The target is nicotinamide-nucleotide amidohydrolase PncC.

Target sequence: MKEITQLAAELGRRLQVLNAHVTTAESCTGGGIAEAITRIPGSSAWFEAGYVTYSNRQKTQQLNVPAELFDSVGAVSREVVEAMVRGAQAQSLARFAVAVSGVAGPDGGTPNKPVGTVWLAWGVGDAVSSEVQHFAGNRDEVRRQTVKAALEGLMRLAAREIENQG

Starting binder sequence: MRDYRYVLIYARSASGRLIVLTFRRDGPNLSPRIRRYYLRRAKDRLRAMGYDPSEFRYRIRFTR

Co-folded model of the target and the binder:
Amino acid sequence: MKEITQLAAELGRRLQVLNAHVTTAESCTGGGIAEAITRIPGSSAWFEAGYVTYSNRQKTQQLNVPAELFDSVGAVSREVVEAMVRGAQAQSLARFAVAVSGVAGPDGGTPNKPVGTVWLAWGVGDAVSSEVQHFAGNRDEVRRQTVKAALEGLMRLAAREIENQG
Amino acid sequence: MRDYRYVLIYARSASGRLIVLTFRRDGPNLSPRIRRYYLRRAKDRLRAMGYDPSEFRYRIRFTR
């Protein structure tokens, strides 16, 4: 946990250099990313909002994820996690966003999306990047690895934005 | 109302890692210059994420 707290602290420093804010959109982590961010004193200066959209209906209602995606590609998908990023950025007005959707287990896996499958997406302004990870371990370990990966991606993207500002 | 368009760059490594870089673009698509521009942006984003772009193969797609 100290490693995750250190990532959140560094993210905050970088976002303050950028005069930028971050938002989170979480499903399988249940708010763990937002929890890690809010451990940091003063995080209200750079953290806008966290959305925990656990049901598909709430992904649509709160974040405008197109409902047809749940039937066509499922909630654990590139299309859904990217839409979650865009919805969270639109609602919060944050420049940075991270979204996660995955199968933490122990149940719910399929051959195409076994337990440990997590889609992550990161938004910076109008650009979104996404990737799928296949984390090992039990439910708690999958959730923890997801939180870490989400924060690492945000921290690295914030560093690049600082470099581009020169 | 204008339909939104996205440029998707699928970056796949030999080890099977898939990273998708998605950019919003309003306007005409598919010129070689536009493809090179977005490929360059995707590679820059991969570097920012900590990856080596030379280890990936790329496919570019425009979509709604």

All structures and outcomes here were computed rather than measured, so any effect on binding, however plausible, remains a prediction.

## Trial 1: positions 6, 17 and 24

Swapping the binder's Tyr6 to Phe in strand 1, with Arg17 to Ser and Arg24 to Leu in strand 2, underperformed in silico. Neither version could be placed reliably on the target, so no contacts explained the difference. The starting design remained the incumbent.

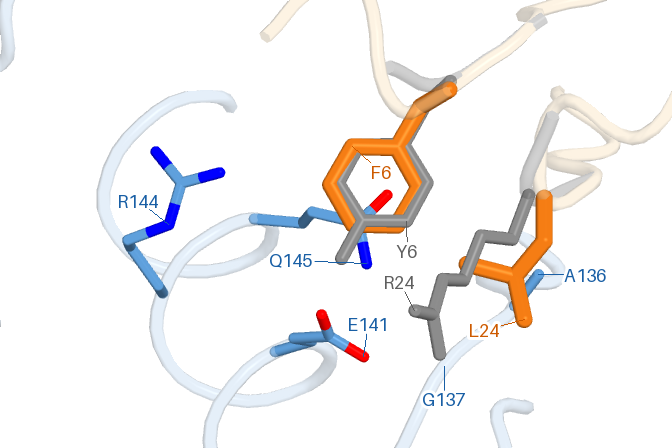
Tyr6 to Phe and Arg24 to Leu near the target's Glu141, Arg144 and Gln145, with the old binder laid onto the new pose (old side chains gray, new orange, target blue). The close-ups each come from a single predicted structure, whose polar contacts are dashed; the text follows the consensus of the predictions, so the two can differ.

## Trial 2: positions 17, 19 and 44

The predicted effect of Arg17 to Glu and Ile19 to Val in strand 2, plus Asp44 to Glu in helix 1, was negative. The binder again lacked a dependable pose, leaving the cause unclear, and the swaps were dropped.

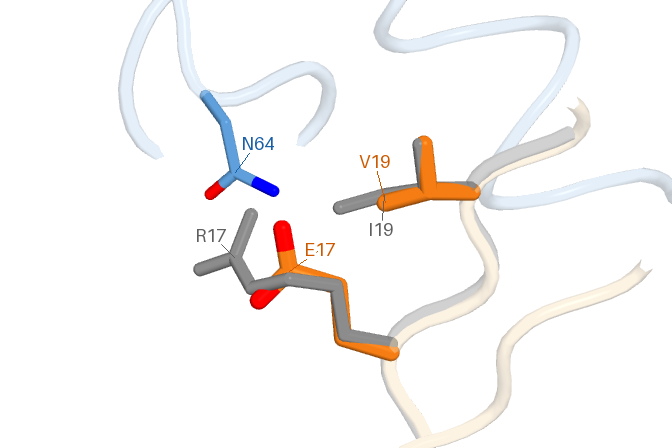
Ile19 to Val and Arg17 to Glu near the target's Asn64, with the old binder laid onto the new pose.

## Trial 3: positions 6, 23 and 45

Tyr6 to Phe, Phe23 to Met in strand 2 and Arg45 to Met in helix 1 were together predicted to be harmful. With the placement still uncertain, there were no trustworthy contacts to compare. None was kept.

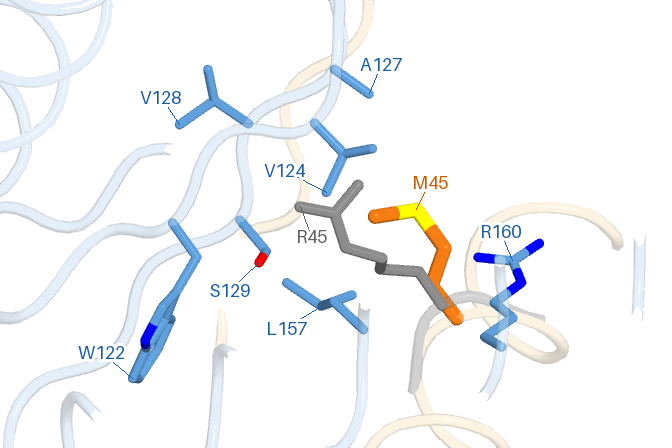
Arg45 to Met, with the target's Ala127, Ser129, Leu157 and Arg160.

## Trial 4: position 49

With Met49 to Leu in helix 1, the modelled interface improved greatly. The binder now had a well-defined pose, in which Leu49 rested against the target's Leu157 and its backbone hydrogen-bonded to the target's Arg156. Leucine is branched and less flexible than methionine, and probably fitted this nonpolar spot on the target's helix more snugly. This design became the incumbent.

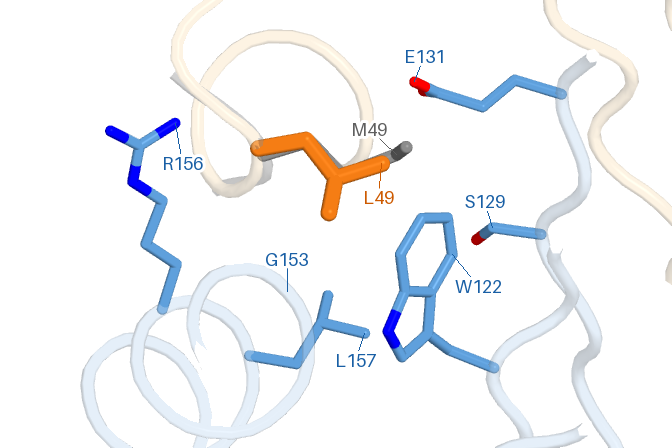
Met49 to Leu, with the target's Gly153, Arg156 and Leu157.

## Trial 5: position 19

Ile19 to Val outperformed the incumbent in silico and was carried forward. Isoleucine had leaned on the target's Glu131, whereas the shorter valine only grazed it and the neighboring Ser130. Meanwhile the binder's Arg17 gained a salt bridge to Glu131. Trimming nonpolar bulk beside that carboxylate may have made room for a charged partner.

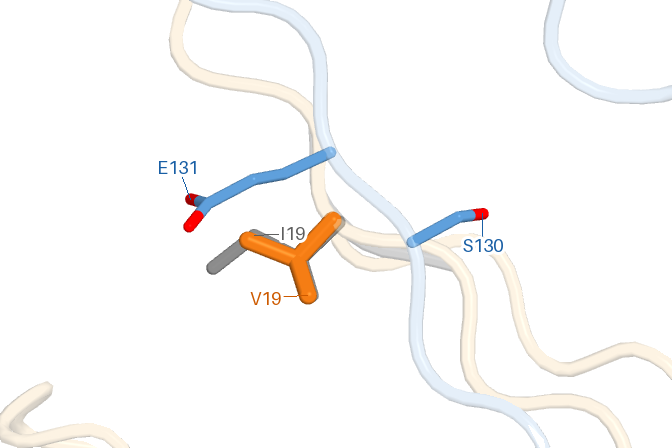
Ile19 to Val, with the target's Ser130 and Glu131.

## Trial 6: positions 8, 20 and 45

The modelled interaction got much weaker with Leu8 to Ile in strand 1, Val20 to Ile in strand 2 and Arg45 to Glu. Position 8 still only brushed the target's Arg78. Ile20 kept valine's packing on Arg78 and backbone pairing with the target's Ser130, and also reached the target's Trp119.

Glu45 retained a hydrogen bond to the target's Ser129 but traded packing on Leu157 for a salt bridge to Arg160. The binder's Arg17 lost its bridge to the target's Glu131. The new contacts apparently did not repay the losses, though no single swap could be blamed. All were discarded.

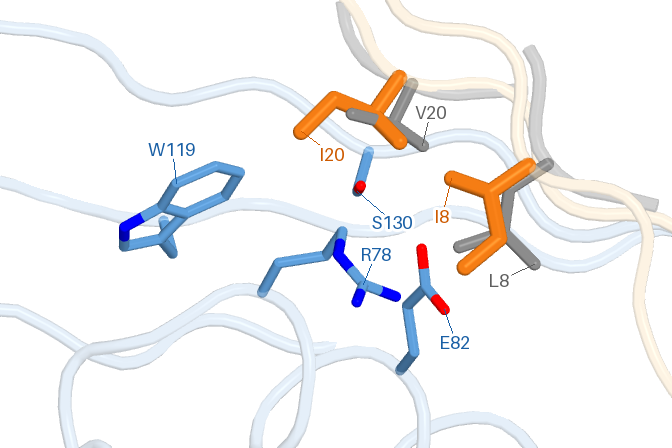
Val20 to Ile and Leu8 to Ile, with the target's Arg78, Trp119 and Ser130.

## Trial 7: position 20

On its own, Val20 to Phe was predicted to be very harmful. Valine had sat against the target's Arg78 while its backbone paired with Ser130 on the target's strand; with phenylalanine, no reliable pose remained. The ring was probably too large to let the strands meet, so valine stayed.

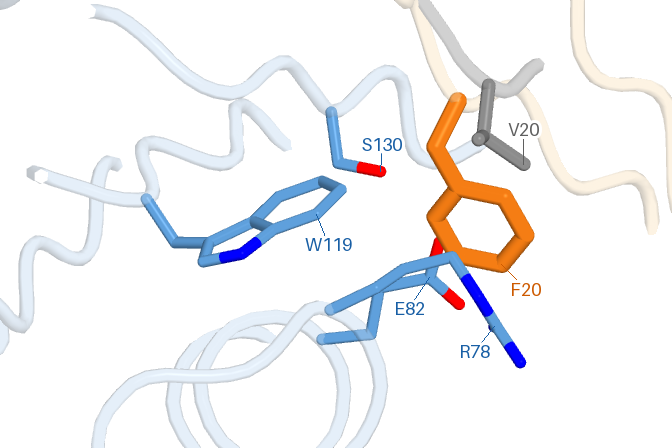
Val20 to Phe, laid onto the earlier pose beside the target's Arg78, Trp119 and Ser130.

## Trial 8: positions 22, 32 and 62

Thr22 to Ser in strand 2, Pro32 to Ala in helix 1 and Phe62 to Leu in strand 3 had a positive predicted effect and entered the incumbent. Serine preserved threonine's hydrogen bond to the target's Glu82 and backbone pairing with Val128, and added side-chain and backbone hydrogen bonds to the target's Arg86. The binder's Arg24 gained backbone pairing with the target's Asp126, and the binder's Arg41 formed a salt bridge to it.

A small hydroxyl can both donate and accept hydrogen bonds, which suits a spot between opposite charges. Positions 32 and 62 made no lasting target contact, so serine was the likeliest contributor, although it was not tested alone.

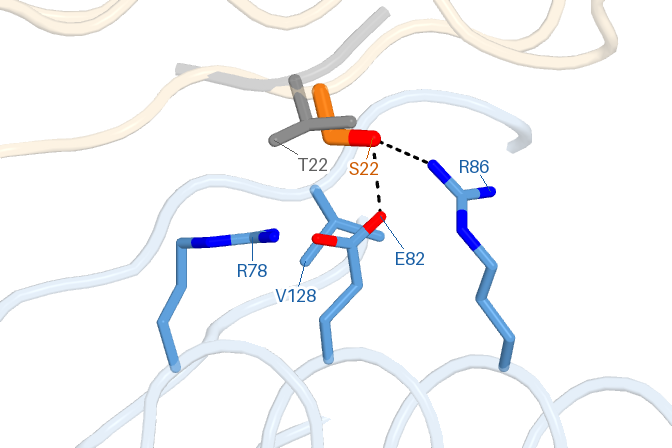
Thr22 to Ser, with the target's Glu82, Arg86 and Val128.

## Trial 9: positions 17, 31 and 47

The modelled interface improved with Arg17 to Lys, Ser31 to Asp in a loop and Arg47 to Glu in helix 1, and all were retained. In the incumbent, Arg17 had by then only skimmed the target's Gln133. Lysine lay along the target's Glu131, formed a salt bridge with it and hydrogen-bonded to the backbone of Val132.

Position 31 remained out of steady contact, while Glu47 newly grazed the target's Arg160. The restored charge pair offered a plausible explanation, but the swaps were not separated.

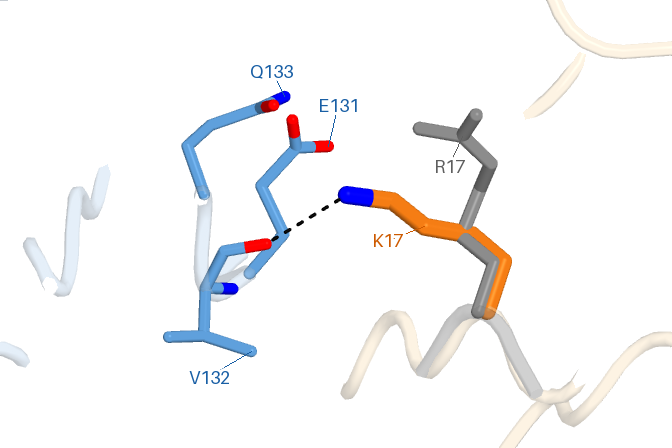
Arg17 to Lys, with the target's Glu131, Val132 and Gln133.

## Trial 10: position 17

Lys17 to Tyr underperformed badly in silico and was rejected. The model no longer settled on a pose. A rigid, neutral ring could not reproduce lysine's salt bridge to the target's Glu131 and was unlikely to reach the Val132 backbone in the same way, suggesting that this site favored a flexible positive side chain.

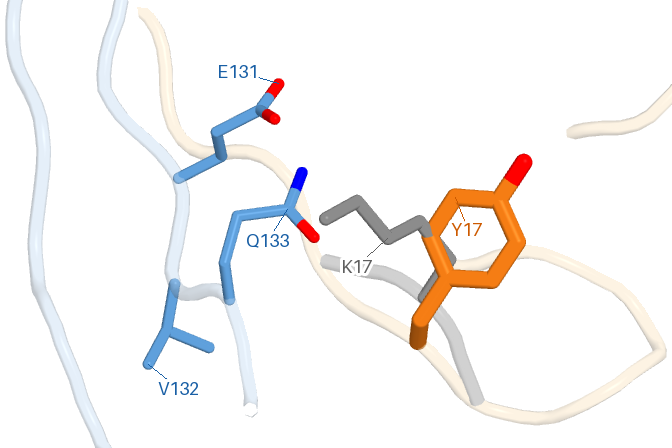
Lys17 to Tyr, laid onto the earlier pose beside the target's Glu131, Val132 and Gln133.

## Trial 11: positions 19, 21 and 49

For Val19 to Ala, Leu21 to Phe in strand 2 and Leu49 to Gly, the predicted effect was strongly negative, and the incumbent stood. Val19 had touched the target only lightly, Leu21 had covered the target's Ser129, and Leu49 had met its Leu157. The variant had no dependable pose. Glycine was the main suspect, since it removed that nonpolar contact and tends to destabilize helices.

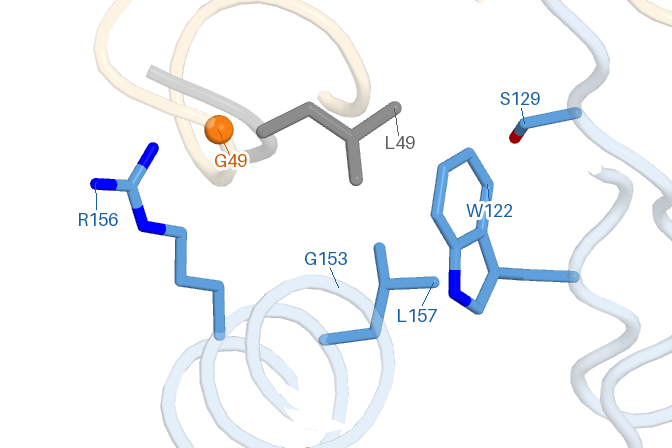
Leu49 to Gly, laid onto the earlier pose beside the target's Gly153, Arg156 and Leu157.

## Trial 12: positions 22, 49 and 51

The modelled interface deteriorated sharply with Ser22 to Ala, Leu49 to Ile and the loop swap Tyr51 to Phe. None was adopted, and the pose became uncertain. Ser22 had hydrogen-bonded to the target's Glu82 and Arg86, and Tyr51 to its Glu131; both replacements lacked the hydroxyl. Isoleucine also changed the shape presented to the target's Leu157. Any of these might have mattered.

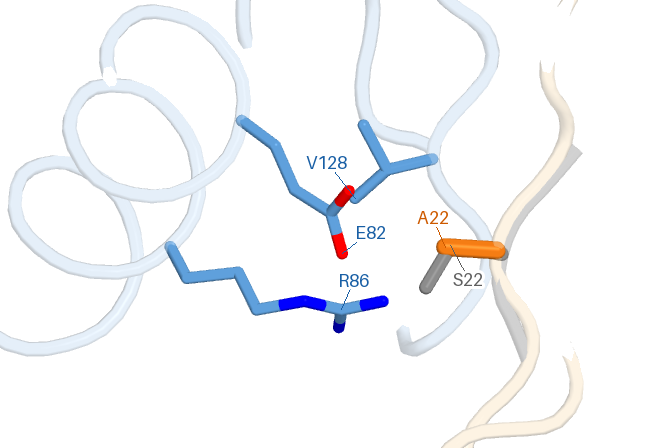
Ser22 to Ala, laid onto the earlier pose beside the target's Glu82, Arg86 and Val128.

## Trial 13: positions 19, 45 and 48

Val19 to Glu, with Arg45 to Asp and Ala48 to Gly in helix 1, was predicted to be very harmful and was set aside. No convincing placement survived. In the incumbent, Arg45 had formed a salt bridge with the target's Glu161, Ala48 had rested on its Arg160, and Val19 had lain beside its Glu131. Each new acid may have been repelled by a target glutamate, while glycine gave up alanine's packing.

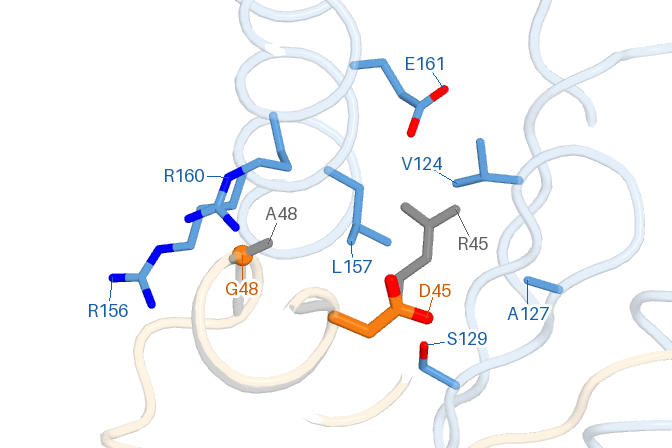
Arg45 to Asp and Ala48 to Gly, laid onto the earlier pose beside the target's Leu157, Arg160 and Glu161.

## Trial 14: positions 3, 21 and 45

The loop swap Asp3 to Asn, together with Leu21 to Phe and Arg45 to Ile, made the modelled interaction stronger and gave a new incumbent. Position 3 had no steady target contact, and phenylalanine covered the target's Ser129 as leucine had. Ile45 exchanged the salt bridge to the target's Glu161 for light contact with Ala127, Ser129 and Leu157, while the binder's Arg24 stopped packing on the target's Asp126.

The contacts did not clearly explain the gain, though nonpolar side chains may have suited this uncharged patch. The result also made Phe21 an unlikely sole cause of the loss in trial 11.

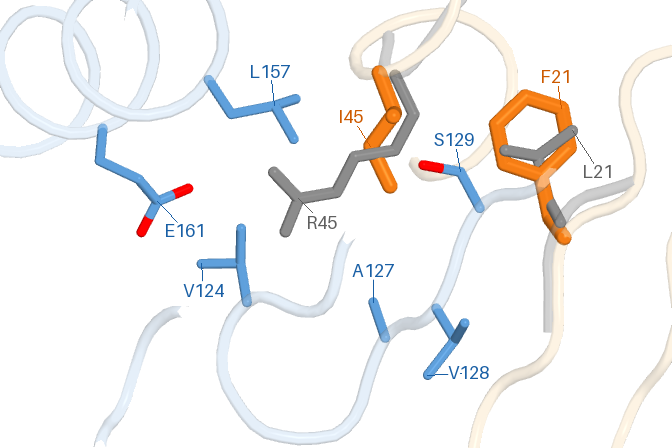
Arg45 to Ile and Leu21 to Phe, with the target's Ala127, Ser129, Leu157 and Glu161.

## Trial 15: positions 21, 22 and 41

Phe21 to Leu, Ser22 to Glu and, in helix 1, Arg41 to Glu underperformed in silico and were not kept. Leu21 still met the target's Ser129. Glu22 held the backbone pairing with the target's Val128 and formed a salt bridge with Arg86, but replaced the hydrogen bond to Glu82 with a close approach of like charges. Position 41 switched its salt bridge from the target's Asp126 to Arg160.

Elsewhere, the binder's Arg24 and Ile45 gained packing on the target's Asp126 and Arg160, respectively, while Val20 lost a backbone hydrogen bond to the target's Ser130. Repulsion and looser strand pairing may have outweighed the gains.

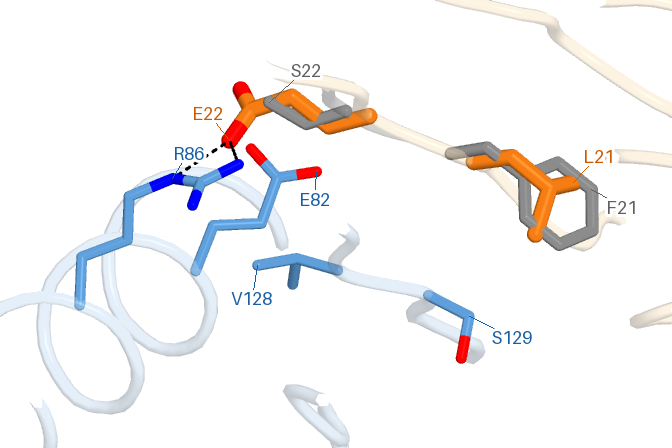
Ser22 to Glu and Phe21 to Leu, with the target's Glu82, Arg86, Val128 and Ser129.

## Trial 16: positions 2, 13 and 18

Arg2 to Asn in a loop, Ser13 to Thr in strand 1 and Leu18 to Glu in strand 2 were predicted to be harmless but offered no clear gain, so the incumbent stayed. Positions 2 and 13 made no lasting target contact. Leu18 had only brushed the target's Trp119 and Ser130 through Val132; glutamate kept faint contact with Ser130 and Glu131.

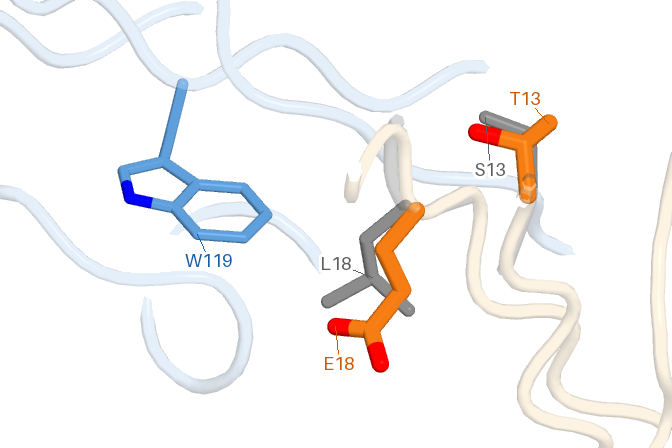
Leu18 to Glu and Ser13 to Thr, with the target's Trp119.

## Trial 17: positions 21, 49 and 51

With Phe21 to Tyr, Leu49 to His and Tyr51 to Arg, the modelled interface deteriorated severely, and the swaps were dropped. The binder lost its defined pose. Phe21 had packed on the target's Ser129, Leu49 on Leu157 and Tyr51 on Glu131, to which it had also hydrogen-bonded. More polar replacements probably fitted these spots poorly, even though arginine could in principle pair with glutamate. Their separate effects were unknown.

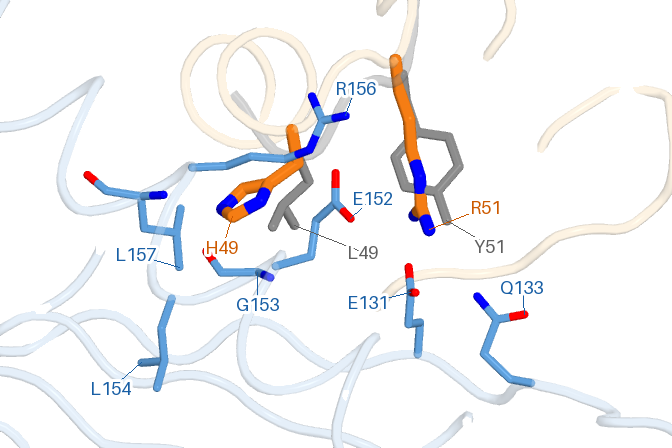
Leu49 to His and Tyr51 to Arg, laid onto the earlier pose beside the target's Glu131, Arg156 and Leu157.

## Trial 18: position 18

Alone, Leu18 to Glu had an essentially neutral predicted effect and was not adopted. As in trial 16, it gave up marginal contact with the target's Trp119 and Val132 while still skimming Ser130 and Glu131. The position appeared to be peripheral.

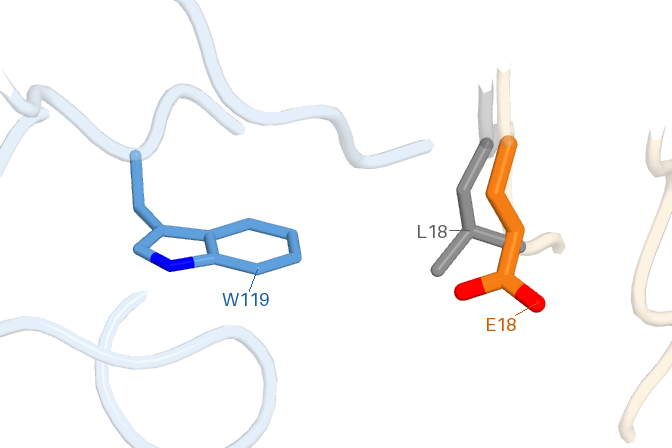
Leu18 to Glu, with the target's Trp119.

## The final design

The best design overall came from trial 14 and combined the swaps from trials 4, 5, 8, 9 and 14. It far outperformed the starting design in silico and had a confidently modelled interface.

Final binder sequence: MRNYRYVLIYARSASGKLVVFSFRRDGPNLDARIRRYYLRRAKDILEALGYDPSEFRYRIRLTR

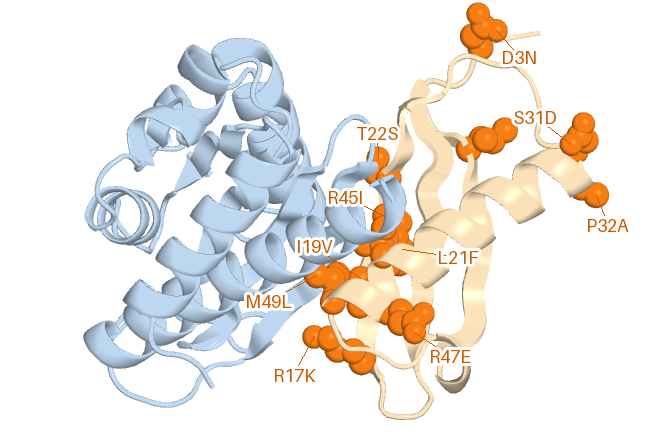
The final complex, with the target pale blue, the binder pale orange and side chains that differ from the start as orange spheres.

## What the target wants

The predictions favored a binder strand paired with the target's Asp126, Val128 and Ser130 through the backbones of binder residues 24, 22 and 20. Along that strand, they favored a flexible positive lysine at 17 for the target's Glu131, compact valines at 19 and 20, and a small hydroxyl at 22 between the target's Glu82 and Arg86. The binder's Phe21 and Phe23 covered the target's Ser129 and Ala127, and its Tyr6 packed on Arg86.

On the binder's helix, leucine at 49 against the target's Leu157 gave the largest predicted gain from a single swap. Supporting it were the binder's Ala48 and Asp44 at the target's Arg160, Arg41 at Asp126, and the loop's Tyr51 at Glu131.

The clearest things to avoid, by these predictions, were aromatic rings at 17 and 20. Evidence from combined swaps also argued against acids at 19, 22 or 45, glycine at 48, replacing Leu49, and removing the hydroxyls at 22 and 51.